# A minibinder against ATP synthase subunit delta

The binder covers a largely helical surface on ATP synthase subunit delta from a Marinimicrobia bacterium, where exposed hydrophobic side chains are bordered by charged and polar ones. The 65-residue starting design meets this surface with its first two helices. All structures and binding changes described here are computed predictions, not experimental observations.

Target sequence: MKKNREVNKYVGAVFAVAEKSGQLSEVSLHLNTLLMMYKTSPELRLFLQSRRISLENKSKILQVVLKDVLSEFGFELLFQLLNDGRVQLLEEIIKRVQFLIDSKSGAMKITVSTTSPLNDNELDDLVSGIEKKLEKKIEMETIVDPDILGGVKFRIGNTIIDGSIATRLQKLGATLYQ

Starting binder sequence: MEEPTFVFGLATYYVSSGGDDSEEILEIILRFVKRNPSPKTIEEVAKSLGMSPDELKEKVKEVSQ

Predicted starting complex, target first:
Amino acid sequence: MKKNREVNKYVGAVFAVAEKSGQLSEVSLHLNTLLMMYKTSPELRLFLQSRRISLENKSKILQVVLKDVLSEFGFELLFQLLNDGRVQLLEEIIKRVQFLIDSKSGAMKITVSTTSPLNDNELDDLVSGIEKKLEKKIEMETIVDPDILGGVKFRIGNTIIDGSIATRLQKLGATLYQ
Amino acid sequence: MEEPTFVFGLATYYVSSGGDDSEEILEIILRFVKRNPSPKTIEEVAKSLGMSPDELKEKVKEVSQ
Repeated sequence: MKKNREVNKYVGAVFAVAEKSGQLSEVSLHLNTLLMMYKTSPELRLFLQSRRISLENKSKILQVVLKDVLSEFGFELLFQLLNDGRVQLLEEIIKRVQFLIDSKSGAMKITVSTTSPLNDNELDDLVSGIEKKLEKKIEMETIVDPDILGGVKFRIGNTIIDGSIATRLQKLGATLYQ
Repeated sequence: MEEPTFVFGLATYYVSSGGDDSEEILEIILRFVKRNPSPKTIEEVAKSLGMSPDELKEKVKEVSQ
């Protein structure tokens, strides 16, 4: 798992800087801008990965071209990855940093998969029950997946699952699908 | 970001710079035009590069893939 350790190193560094600055929401917005540009511009990816453009010139060009688009955090992350030859990790790093920032915001994002659609009352009851048990606000998305075992499946992003939280959610989901 | 802001900025940089990297930078811009060959895109990129749309079309033909 050498790739995950390397990604975790960048994720930890970015999150620590964002937390110390007290600007988690702003950093999240700026990183999303960088992620969207990276995902939607093959030309940017080609530029970043080019071996025919010197690192010095890539830095100069990016500072001129993206000055009004990227924040200082976006530039620093991008430049660090360029210096380390790790630009391909950019998307995973940003997604994991954003997950950590969302966890700090007090609203936890949960995806619920069920075998059949939940009506509005069932959804409201599930949200309220989870919020009461976790003592935390949540933002819930629902997916219908007829193939799941047990009738209900919870997913809490892709970063951190507290074992006691996961167990409580599975129990609550099983109760709703008696 | 629905607009290709990076490519237009890169075109502006290309015109103002004559550095060692200019051939690679131009190739990246031309690949964008090849991928997005609409008349509007060609006109806007040609304007950013300071060349005519016909000149740009000829350069795009020279880019393989």

Each step makes its replacements in the incumbent, the best design so far, and is judged against it.

## The hydrophobic patch and its rim

The E2L and K40E variant is predicted to bind more strongly than the starting design, and becomes the incumbent. In helix 1, E2 has no lasting contact, whereas L2 grazes target M36. Position 40, in helix 3, stays off the interface. Leucine plausibly suits a methionine neighbour better than glutamate does, but either replacement could account for the gain.

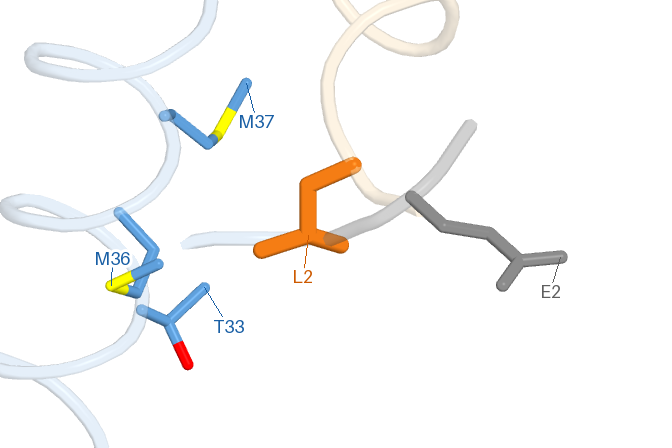
E2L near target T33, M36 and M37, with the old side chain in gray, the new one in orange and target residues in blue. Throughout, dashed lines are the polar contacts of just the one model drawn; the description keeps to bonds found in a majority of the models.

With E24W and R31N, both in helix 2, modelled engagement wanes sharply. The incumbent's E24 hydrogen-bonds to target S50, pairs with R52 and rests against I53, while its R31 only brushes target E43 and L46. The variant yields no reliable pose; tryptophan may be too bulky here.

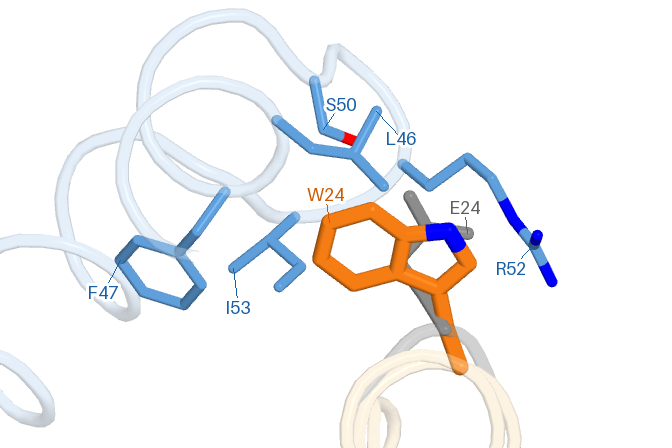
E24W with target L46, F47, S50, R52 and I53.

If F6L and R31S are tested together, they should come out far behind the incumbent. The ring of F6, in helix 1, lies among target E43, L44, F47, V65 and L66, and leucine may fill that space poorly. The variant cannot be placed with confidence, and the loss of binder R31 may also contribute.

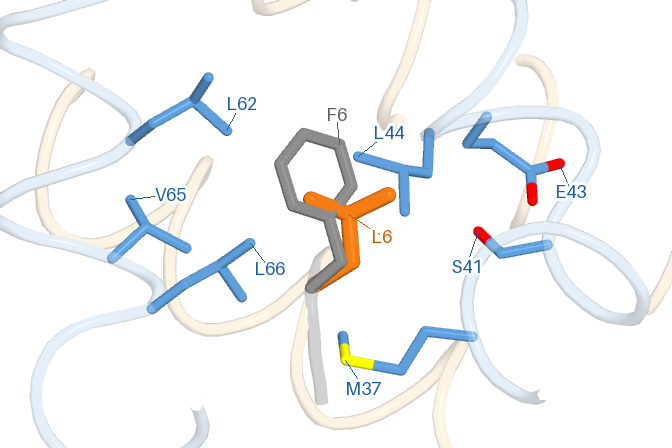
F6L, laid onto the earlier pose, with target M37, S41, E43, L44, L62, V65 and L66.

With E24I and F32Y, binding is expected to increase, and both are carried forward. I24 gives up the hydrogen bond and salt bridge but still lies against target R52 and I53, suggesting that compact nonpolar contact suffices. Y32, in helix 2, keeps the phenylalanine's contact with target E43. Binder I28 gains target L46, while binder I25 loses target I61. Neither replacement can be credited separately.

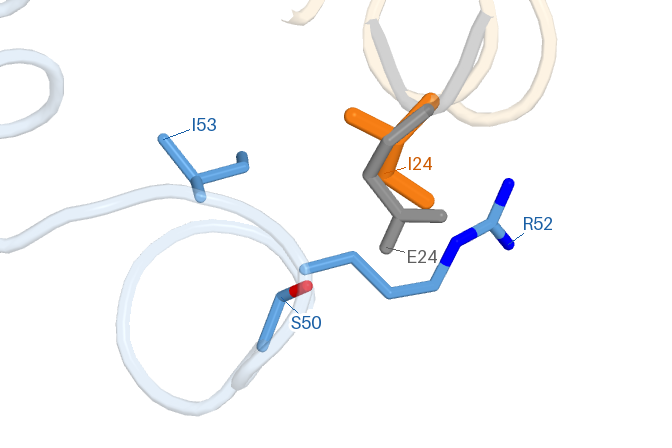
E24I with target S50, R52 and I53.

## The edge around target N57

Combining Y13H and D21E lowers binding steeply, per the model. In the incumbent, Y13 of helix 1 touches target I61 and V64, and D21 of helix 2 sits against target I53 and hydrogen-bonds to N57. No dependable pose emerges to show which change matters.

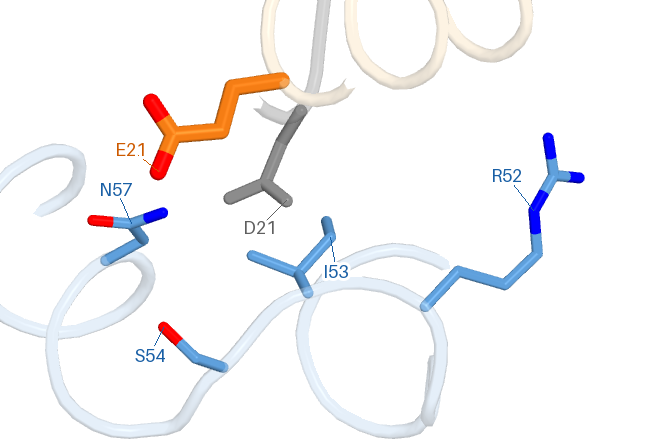
D21E, laid onto the earlier pose, with target R52, I53, S54 and N57.

The M1S and Y13H variant is predicted to bind more strongly, and takes over as incumbent. Position 1 stays clear of the target. H13 keeps target I61 and trades V64 for N57, a reasonable neighbour for a small polar ring. Binder L2 gains target V69 and binder E3 hydrogen-bonds to target S41, although binder F6, V7 and D21 each lose some packing. The credit cannot be divided, but histidine appears acceptable, which points to D21E in the previous step.

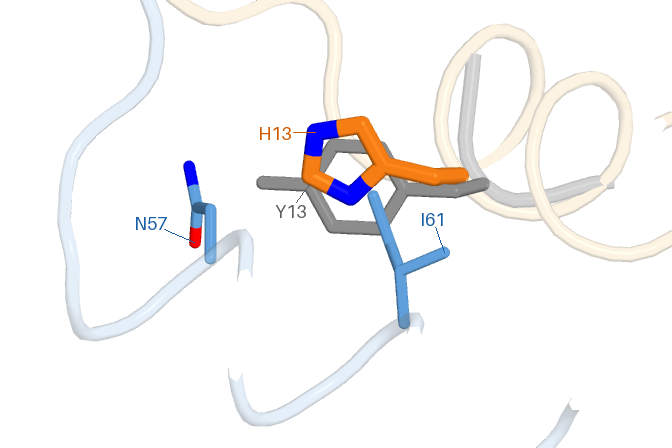
Y13H with target N57 and I61.

Predicted engagement falls greatly with D21E and V45T. V45, in helix 3, has no stable target contact, whereas D21 holds target I53 and N57. The variant's placement is uncertain, and suspicion again rests on the longer acid.

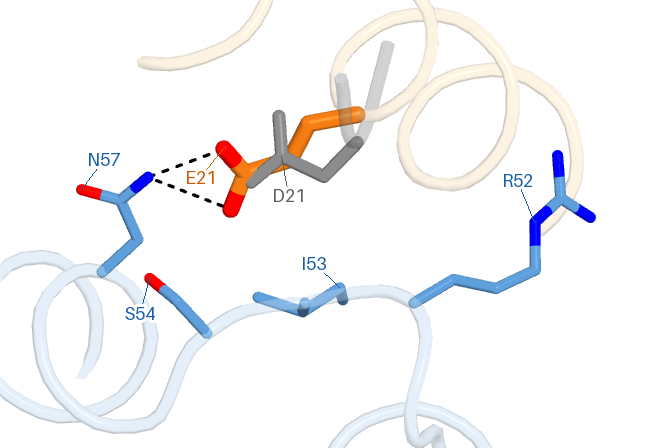
D21E, from the variant with V45T, beside target R52, I53, S54 and N57.

D21E with T41V should likewise rank far below the incumbent. Position 41, in helix 3, remains away from the target. E21 keeps the hydrogen bond to target N57 and adds one to the S54 backbone, but the pose shifts: binder L10 loses target I61, H13 loses N57 and I25 loses F47. The extra methylene may displace the binder from its hydrophobic seat.

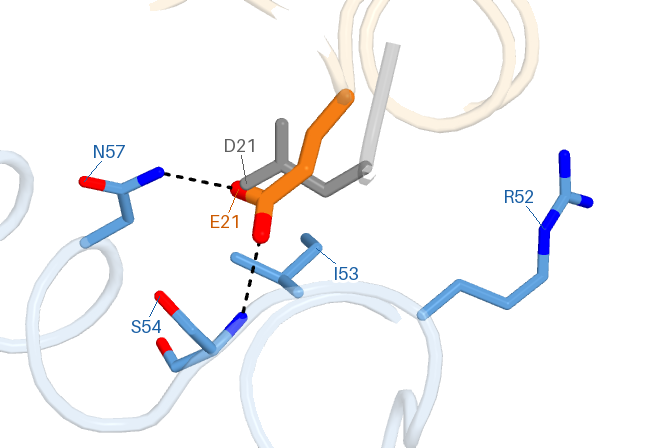
D21E, from the variant with T41V, beside target R52, I53, S54 and N57.

For D21E with S38T, binding is expected to decrease substantially. Loop position 38 touches nothing on the target. E21 hydrogen-bonds to target S54 and N57, yet the binder moves again, separating its L2, E3 and L10 from their contacts at target V69, S41 and I61. Added hydrogen bonds apparently do not repay the disturbed fit.

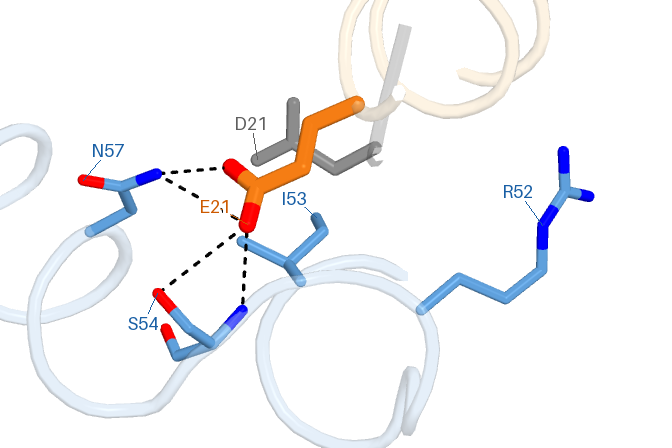
D21E, from the variant with S38T, beside target R52, I53, S54 and N57.

## The loop carrying target R52

With E23P and S38T, modelled binding drops. E23, in helix 2, forms a salt bridge with target R52, which P23 only skims; proline may also strain the helix. T38 remains out of contact. Binder F6 and V7 recover some packing, but L2 loses target V69, L10 loses F47, and E3 loses its hydrogen bond to S41.

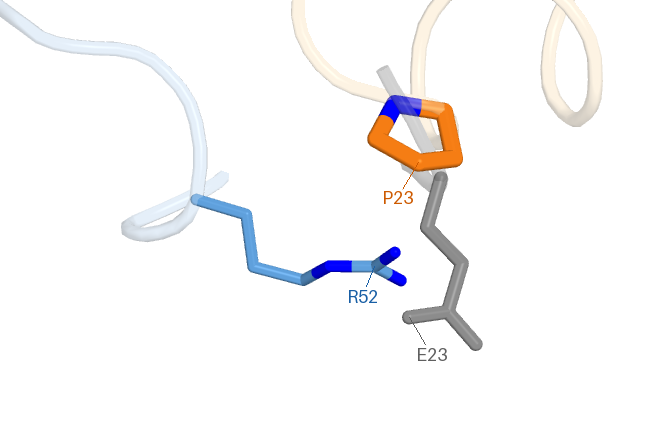
E23P, from the variant with S38T, beside target R52.

The E23P and K61R variant is expected to bind far more weakly than the incumbent. The salt bridge disappears again, as do the contacts of binder L2 and E3 with target V69 and S41. Binder position 61, in helix 4, is off the interface, so the contacts do not explain the larger loss.

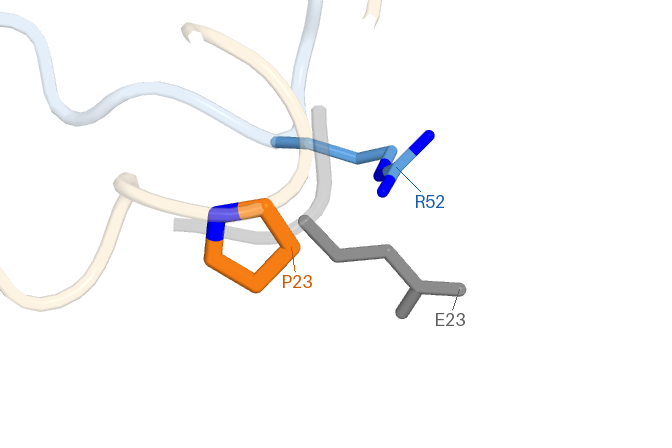
E23P, from the variant with K61R, beside target R52.

## The face around target E43, F47 and I61

Computed engagement weakens greatly with I28F and R35N, both in helix 2. I28 nestles against target E43, L46 and F47, and binder R35 lies on target P42 while pairing with E43. No trustworthy pose is found. Phenylalanine may crowd the site, and asparagine cannot form the salt bridge.

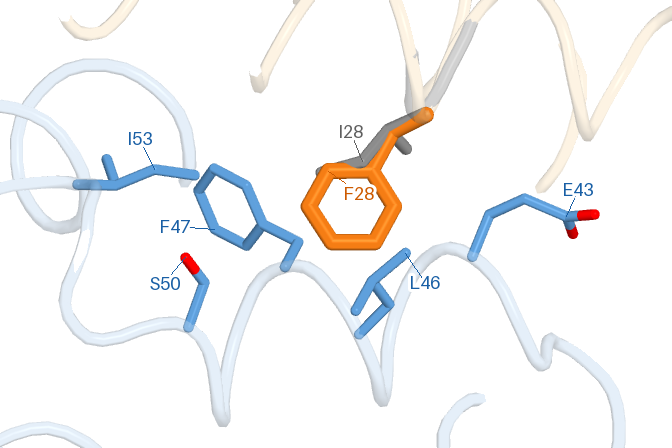
I28F, laid onto the earlier pose, with target E43, L46, F47, S50 and I53.

If tested, H13N with Y32F should fall far behind the incumbent. The variant has no well-defined pose. F32 is compatible with the starting complex, so the likelier cause is asparagine, which lacks the ring that H13 sets against target N57 and I61.

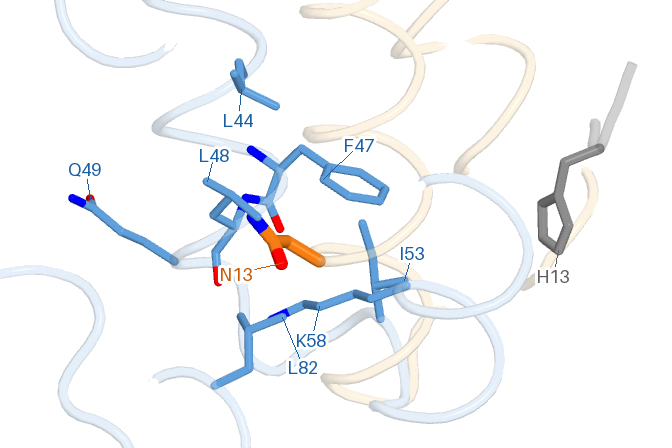
H13N, laid onto the earlier pose, with target L44, F47, L48, Q49, I53, K58 and L82.

With F6S and E23S, binding is expected to decline severely. The serines remove both the ring among target E43, L44, F47 and V65 and the charge that pairs with R52. Either loss could explain why the model finds no convincing placement.

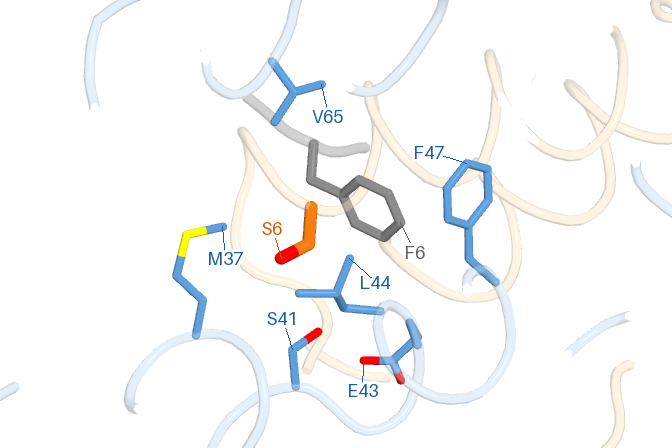
F6S, laid onto the earlier pose, with target M37, S41, E43, L44, F47 and V65.

Pairing L10F with Y32L reduces binding greatly, according to the model. L10, in helix 1, spans target F47 and I61, and Y32 covers target E43. The pose is unresolved, but the larger residue may overfill one site or the smaller leave the other exposed.

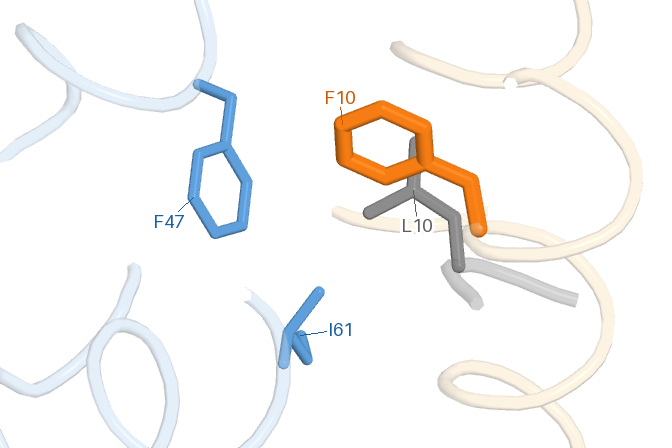
L10F, laid onto the earlier pose, with target F47 and I61.

The H13F and S17N variant is predicted to bind much more weakly. F13 retains target N57 and I61 and adds K60, while position 17, also in helix 1, stays out of contact. Binder D21 gains a hydrogen bond to the target S54 backbone, but E23 loses its salt bridge to R52 and I25 loses F47 and I53. These losses along helix 2 may outweigh the gains.

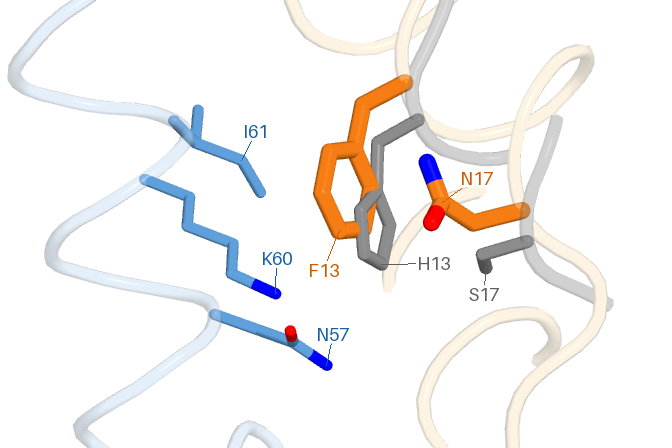
H13F and S17N with target N57, K60 and I61.

## What the surface asks of a binder

The best design carries M1S, E2L, Y13H, E24I, F32Y and K40E. It is predicted to bind far better than the start, with a confidently modelled interface.

Final binder sequence: SLEPTFVFGLATHYVSSGGDDSEIILEIILRYVKRNPSPETIEEVAKSLGMSPDELKEKVKEVSQ

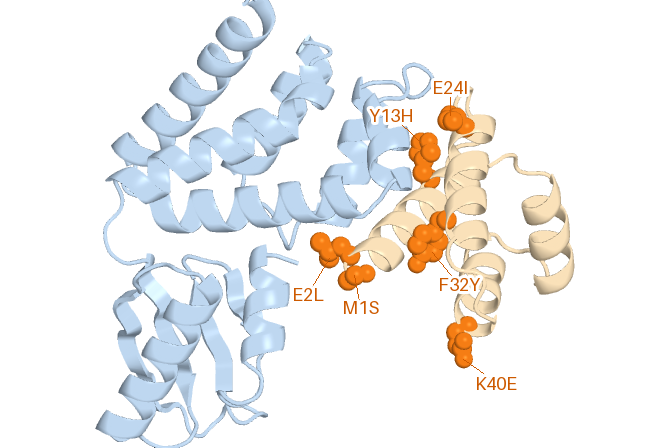
The final complex, with the target in pale blue, the binder in pale orange and side chains that differ from the start as orange spheres.

The predictions favor a closely fitted hydrophobic centre: binder F6, L10, I25 and I28 around target F47, extended by I24 against target I53 and L2 against target M37 and V69. Position 13 appears to suit a ring with a polar group, histidine or tyrosine, and position 32 an aromatic over target E43. At the rim, they favor the short D21 hydrogen-bonding to target N57, an acid at 23 facing target R52, and R35 pairing with target E43.

Because replacements come in pairs, individual assignments remain inferences. The most consistent warning is against glutamate at 21. The predictions also disfavor proline at 23, smaller side chains at 6, bulky aromatics at 10, 24 and 28, and new rim contacts made at the expense of central packing.